The target is a thioesterase domain-containing protein.

Target sequence: MNKPLEYFKTQIGKDATHSPSPLMKWLNPILISAEAGQLEFSYVIREEMTNPVGIIHGGTTAAIIDDAIGAAVFSLGVSHVYTTVSLSVDYFSRAQAGDTIIAQTNVIKKGRQIINAECEVWNADKTRMIAKGHSNLIQTKIEI

Starting binder sequence: SEEKLEKDMYDMIINVARKIKKARDDGDDDMVNALLSSSSLSFLLFIAAGLGPEASEKVKSVLS

Computed backbone of the complex, before any changes:
């Protein structure tokens, strides 16, 4: 039984207003869909998330990707906490303040100790890829 | 039931937070630094957000 995934499914449509994380509150993801390793979050881009020309800062996009992947690993119902070893992000197109963007995760491989995952960031109607991140995570000794 | 699932999630995130705190107190710096320096804990923080402000405050207290 995958209780973490079942819990995520109860959270569809909810935001992170009550998160203990100042950064997560600031990003304010809304969970749109949940399957094992495949989570979908939406974000509304605000002016403070942008560079001087009003385009989403690459660091904000990276934070979105990192947060989403961390949650996605947990949706697998893993027995241990995993920690991120590496994150790389390719940037393809722009998003502006006022835009809604969609982060979609996909766990590529779940090995014994290493999980490989990716996250695509799309515009609201999913016709244009904004960015794509790739991460490797390693199992820690902290049991869930 | 949904209430039992929420209780199970609450117990789980508090347990994990306590293990992280203990690892930090024990000086296991390499693993704690890796966990705290990335979004590896985002699952715990997202679950706490869904459980509400009281759960969120408890998580922060345990990690303090």
């Amino acid at each position: 039984m995958n209780k973490p995934l079942e819990y995520f499914k109860t959270q569809i449509g909810k935001d992170a207003t009550h998160s203990p994380s100042p950064l997560m509150k600031w990003l304010n993801p809304i969970l749109i869909s949940a399957e094992a390793g495949q989570l979908e979050f939406s974000y509304v881009i605000r002016e403070e998330m942008t560079n001087p020309v009003g385009i989403i800062h690459g660091g904000t996009t990276a934070a979105i990707i990192d947060d989403a992947i961390g949650a996605a690993v947990f949706s697998l119902g893993v027995s241990h906490v995993y920690t991120t070893v590496s994150l790389s992000v390719d940037y393809f197109s722009r998003a502006q303040a006022g835009d809604t963007i969609i982060a979609q995760t996909n766990v590529i491989k779940k090995g014994r100790q290493i999980i490989n995952a990716e996250c695509e960031v799309w515009n609201a109607d999913k016709t244009r890829m904004i960015a794509k991140g790739h991460s490797n995570l390693i199992q820690t000794k902290i049991e869930i | 039931s949904e209430e039992k699932l929420e209780k199970d999630m609450y117990d789980m995130i508090i347990n994990v937070a306590r293990k992280i705190k203990k690892a930090r107190d024990d000086g296991d710096d390499d693993m704690v630094n890796a966990l705290l320096s990335s979004s590896s804990l985002s699952f715990l923080l997202f679950i706490a957000a869904g459980l509400g402000p009281e759960a969120s405050e408890k998580v922060k207290s345990v990690l303090s």

All structures and outcomes described here come from computation, not from experiment.

## Variant 1: L45->F, F46->D, L51->Y

In the starting binder, L45 rests on target P20, S21 and M24, while F46 sits among target F8, M24, L31 and F41. Binder L51 touches target Y7 and hydrogen-bonds to it through its backbone. With all three substituted, the modelled interaction gets much weaker, and no reliable pose emerges. A likely cause is the charged aspartate facing a hydrophobic pocket, though its effect is not isolated.

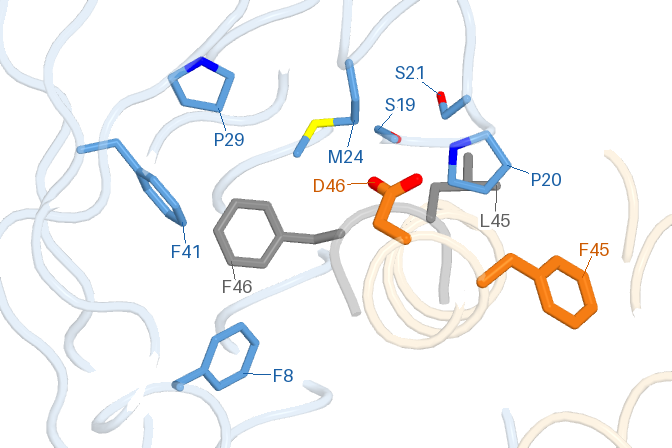
F46->D and L45->F, with old side chains in gray, new ones in orange, and target residues including F8, P20, M24 and F41 in blue. Throughout, dashed lines are the polar contacts of just the one model drawn; the text goes by what most predictions agree on, which may be fewer bonds.

## Variant 2: F43->Y, A49->L, P53->W, K60->V

Binder F43 contacts target F74, and A49 lies against target A16 and S19. In helix 4, binder P53 and K60 meet target H18 and P20, respectively. The variant is predicted to bind worse than the starting design. Its placement is too uncertain to assign contacts, but three side chains grow, so crowding is plausible.

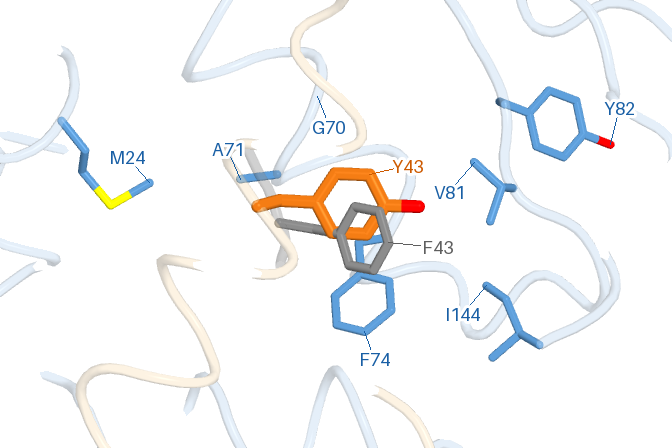
F43->Y with target residues including G70, A71, F74 and V81.

## Variant 3: L5->A, A48->V, A49->Y

Binder L5, in helix 1, lies along target K3, E6 and Y7. In helix 3, A48 touches target P20, and A49 touches target A16 and S19. The combination is predicted to be deleterious. A5 keeps only target Y7, V48 meets target S19 and M24, and Y49 reaches target Y7, Q11 and F41. The binder shifts, losing the salt bridge from its D8 to target K3, perhaps to make room for the larger side chains.

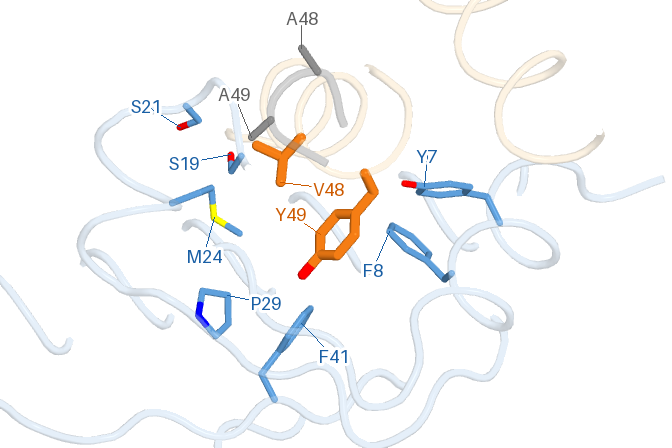
A49->Y and A48->V near target Y7, S19, M24 and F41, with the old binder laid onto the new pose.

## Variant 4: E6->I, L35->V, F46->I

Binder E6 only grazes target Y7, L35 in helix 2 leans on target T83, and F46 occupies the hydrophobic pocket. The modelled interaction gets weaker. I6 makes no lasting contact, and V35 touches target T140 instead. I46 keeps target F8 and M24 and adds A71, but loses L31 and F41, suggesting that hydrophobicity without the ring's reach is not enough.

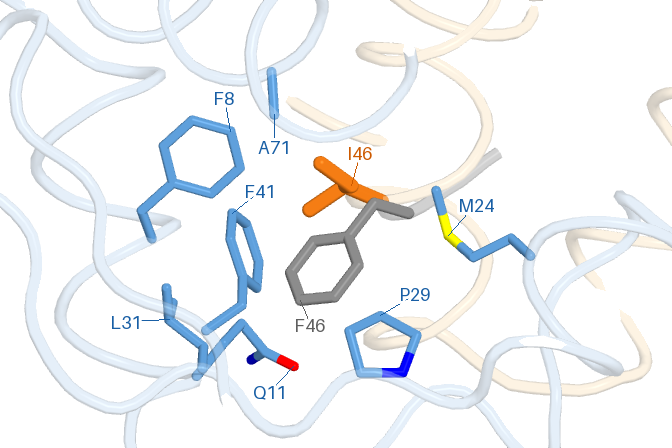
F46->I with target residues including F8, M24, L31, F41 and A71.

## Variant 5: F46->E

Here the binder phenylalanine that contacts target F8, M24, L31 and F41 is substituted alone. The result is predicted to bind worse, so the starting design remains the current lead. E46 hydrogen-bonds to target S19 but gives up the pocket contacts. A polar bond apparently cannot repay the loss of buried nonpolar surface.

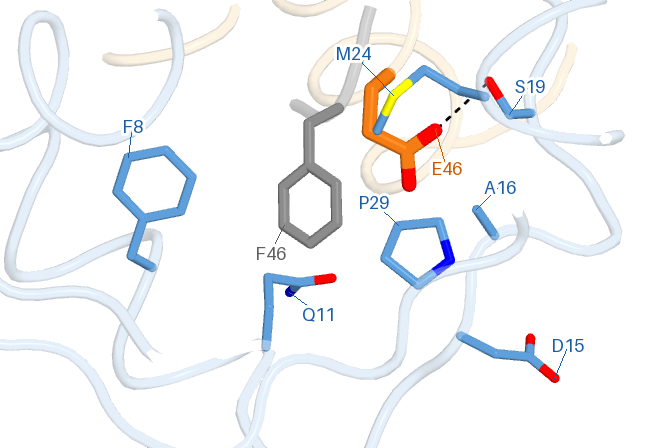
F46->E with target residues including F8, S19 and M24.

## Variant 6: M9->Q, A34->S, S38->K, A48->H

Binder M9 rests against target K3 and Y7, and A48 against target P20. Binder A34 and S38 brush target T83, with S38 also near target D66 and T84. This set is predicted to be strongly deleterious. Without a dependable pose, contacts cannot explain the result, although each substitution adds polarity or charge that may be costly to bury.

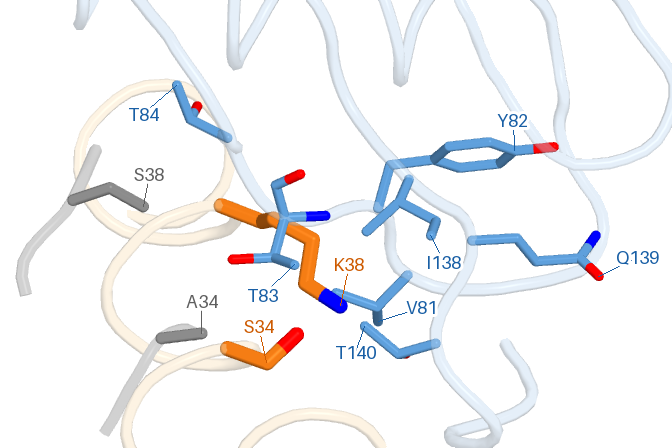
S38->K and A34->S near target Y82, T83 and T84, with the variant laid onto the earlier design's pose.

## Variant 7: F43->G

This substitution removes the helix 3 ring that lies against target F74. The modelled interaction gets much stronger, and the variant becomes the current lead. G43 itself makes only faint contact. Elsewhere, binder M9 gains target P4 and binder S42 gains a hydrogen bond to target D67, while some contacts disappear, including that of binder M12 with target F74. The ring may have kept the helix from settling against the target: a side chain can make contact and still be in the way.

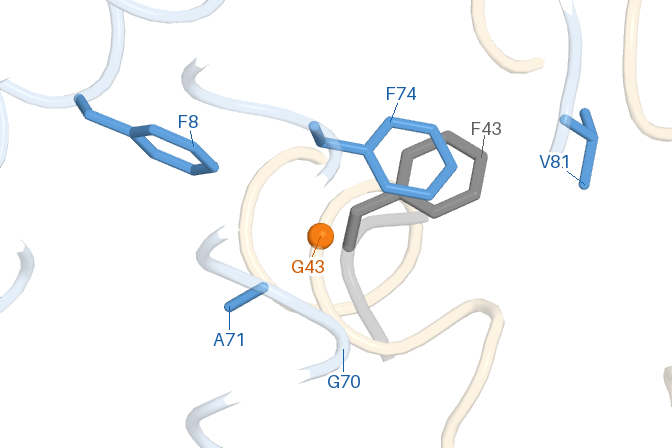
F43->G with target F8, G70, A71, F74 and V81.

## Variant 8: I47->M

In the current lead, binder I47 sits against target Y7 and F8. Methionine is predicted to be neutral and is not kept. It retains both partners, reaches target P4 and F74, and adds a backbone hydrogen bond to target Y7. The cost of ordering a flexible side chain may offset these gains.

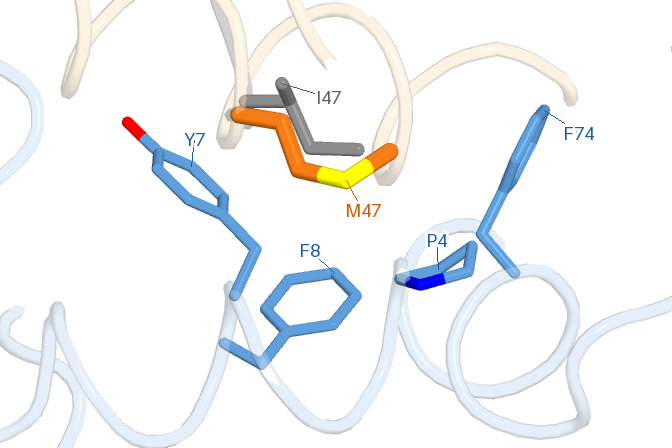
I47->M with target P4, Y7, F8 and F74.

## Variant 9: D8->E, L45->F, I47->V

Binder D8 forms a salt bridge with target K3, L45 covers target P20, S21 and M24, and I47 meets target Y7 and F8. The variant is predicted to bind better, so all three substitutions join G43 in the current lead. E8 keeps the salt bridge, F45 keeps leucine's partners, and V47 adds target F74.

These conservative changes may refine the fit, but none can be credited alone. L45->F also appears in variant 1, which suggests that the loss there comes from its companions.

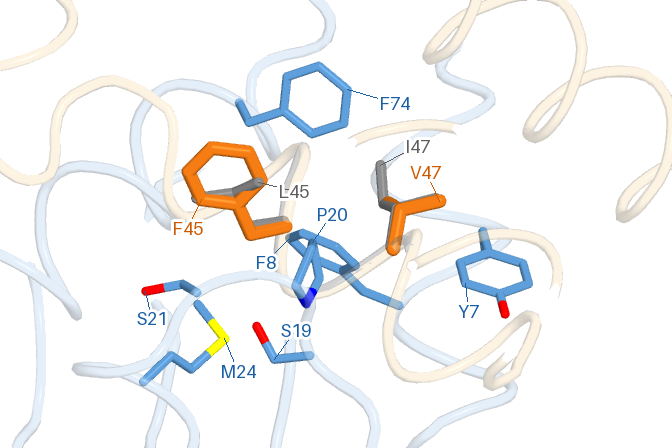
L45->F and I47->V with target residues including Y7, F8, P20, M24 and F74.

## Variant 10: E8->I, L44->I, F45->P, S56->P

Binder E8 pairs with target K3, L44 skims target F74, and F45 covers target P20, S21 and M24. Binder S56 touches target P20 and hydrogen-bonds to the backbone of target H18. The modelled interaction gets much weaker, with no trustworthy pose. Proline lacks the amide hydrogen that helical bonding needs, so helices 3 and 4 may be distorted. Isoleucine also cannot form the salt bridge.

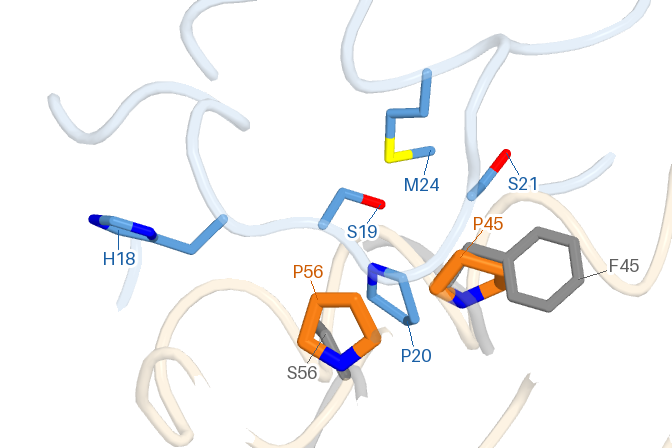
F45->P and S56->P with target H18, S19, P20, S21 and M24.

## Variant 11: V16->I, A34->L, S39->G, L44->V

Binder V16 touches target I144, and A34 now contacts target T83, including through a backbone hydrogen bond. The binder's loop residue S39 lies against target D66 and D67, while L44 hardly reaches target F74. Together the substitutions are predicted to be beneficial, and all four enter the current lead.

I16 and V44 both engage target F74, and L34 preserves the contacts with target T83. G39 keeps only its backbone hydrogen bond to target D66, while neighbouring S38 settles onto target T84. Better enclosure of the target's aromatic ring and a more adaptable loop could both contribute.

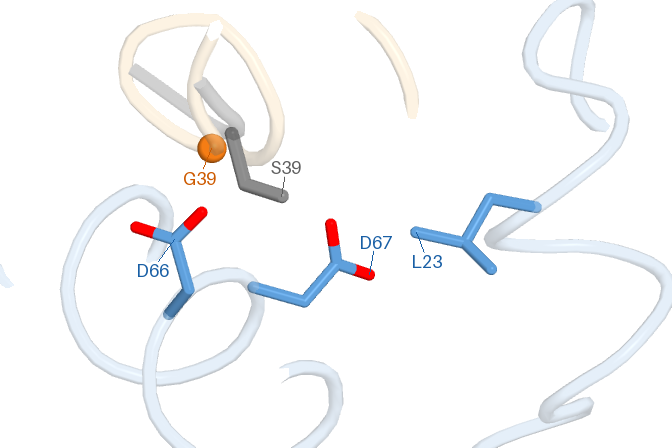
S39->G with target L23, D66 and D67.

## Variant 12: L34->A

Binder L34, which touches and hydrogen-bonds to target T83, returns to alanine. Predicted binding is about the same, and the current lead keeps leucine. A34 makes the same contacts, so the larger side chain probably contributes little to the gain in variant 11.

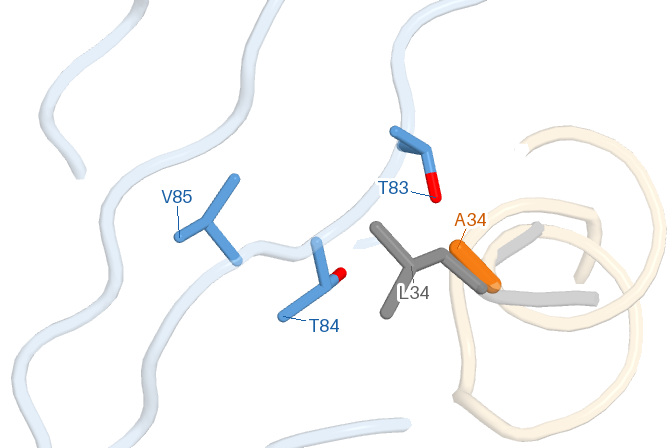
L34->A with target T83, T84 and V85.

## Variant 13: M31->T, S42->V, F45->V

Binder M31 touches target T140, S42 hydrogen-bonds to the backbone of target D67 and A71, and F45 covers target P20, S21 and M24. This variant is predicted to bind much worse. T31 moves to target I142, and V45 meets the same partners with a smaller side chain. V42 contacts target M24, D67, G70 and A71 but has no hydroxyl for hydrogen bonding. Leaving those backbone groups unsatisfied may account for part of the loss.

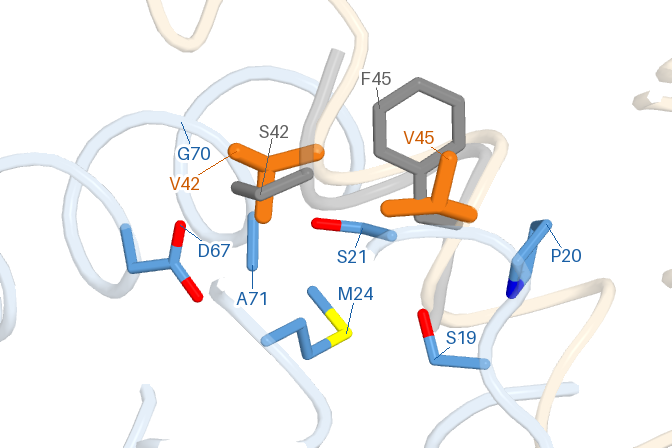
S42->V and F45->V with target residues including P20, M24, D67 and A71.

## Variant 14: L34->A, V44->F, G50->Q

Binder L34 rests on target T83, V44 rests on target F74, and the backbone of G50 hydrogen-bonds to target Y7. The substitutions are predicted to be deleterious. Q50 reaches target Y7, Q11, K14 and D15, but binder L51 loses its hydrogen bond to target Y7. F44 scarcely meets target F74, and binder I16 loses that contact. Since L34->A alone is neutral, added bulk at position 44 or 50 is the likelier cause.

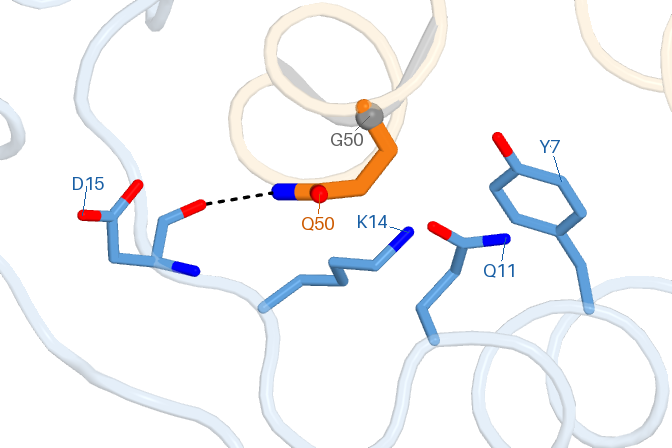
G50->Q with target Y7, Q11, K14 and D15.

## Variant 15: A49->W

The methyl group of binder A49 sits against target A16 and S19. With tryptophan there, the modelled interaction gets much weaker. W49 keeps both partners and adds target D15, M24 and P29, while binder F46 trades target A16 for Q11. The large ring probably crowds the edge of the pocket, consistent with the losses in the variants carrying leucine or tyrosine here.

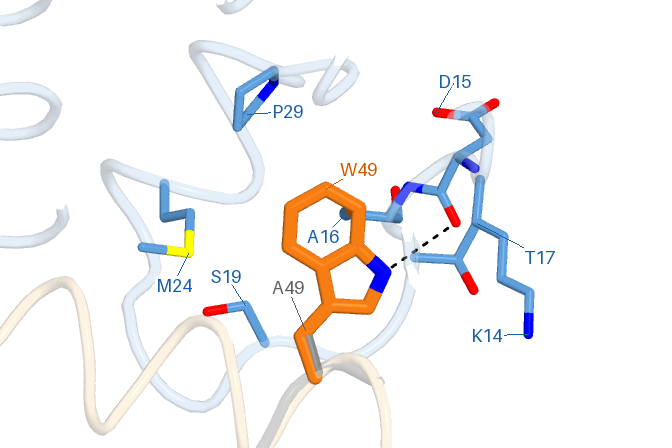
A49->W with target residues including D15, A16, S19, M24 and P29.

## Variant 16: D28->E

Binder D28, in a loop, forms a salt bridge with target K141. Lengthening it is predicted to be neutral, and the current lead is unchanged. E28 makes the same bridge, suggesting that the flexible lysine accommodates either length.

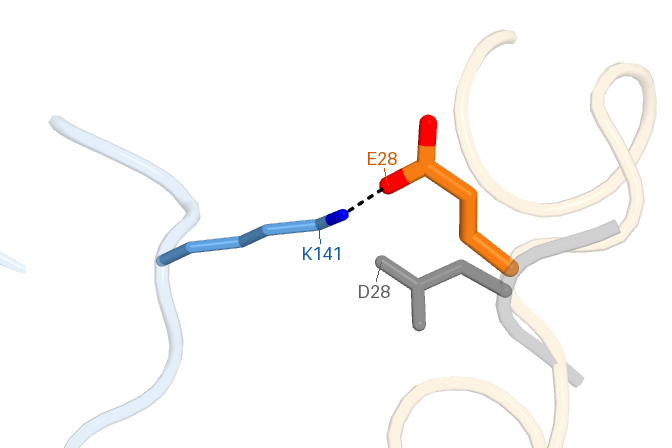
D28->E with target K141.

## The resulting design

The best design overall is variant 11, which is predicted to bind much better than the start and has a confidently modelled interface. It carries D8->E, V16->I, A34->L, S39->G, F43->G, L44->V, L45->F and I47->V.

Final binder sequence: SEEKLEKEMYDMIINIARKIKKARDDGDDDMVNLLLSSGSLSGVFFVAAGLGPEASEKVKSVLS

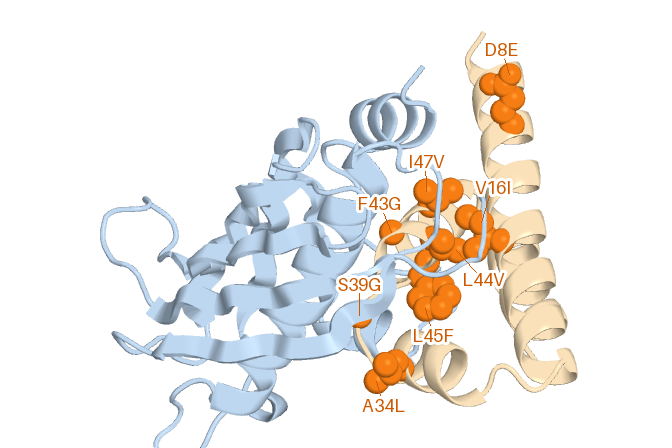
The whole final complex, with the target in pale blue, the binder in pale orange, and side chains that differ from the start as orange spheres.

## What the predictions favor

The predictions favor an interface centred on binder helix 3, with phenylalanine at 46 filling the target pocket of F8, M24, L31 and F41. Small residues suit the positions nearby: glycine at 43 and alanine at 49 are each supported by a single substitution. Binder position 47 accepts several aliphatic side chains against target Y7 and F8.

Evidence from combined substitutions is less direct. It favors a sizeable hydrophobic residue at binder position 45, a hydrogen-bonding serine at 42, and small residues at 39, 48 and 50. Isoleucine at 16 and valine at 44 suit target F74, while either acidic residue at 8 and 28 can pair with target K3 and K141, respectively.

The predictions disfavor acidic or shorter side chains at binder position 46, bulk at 43 or 49, and probably proline within the contacting helices. Larger side chains that add contacts while disturbing their neighbours' fit tend to weaken the modelled interaction.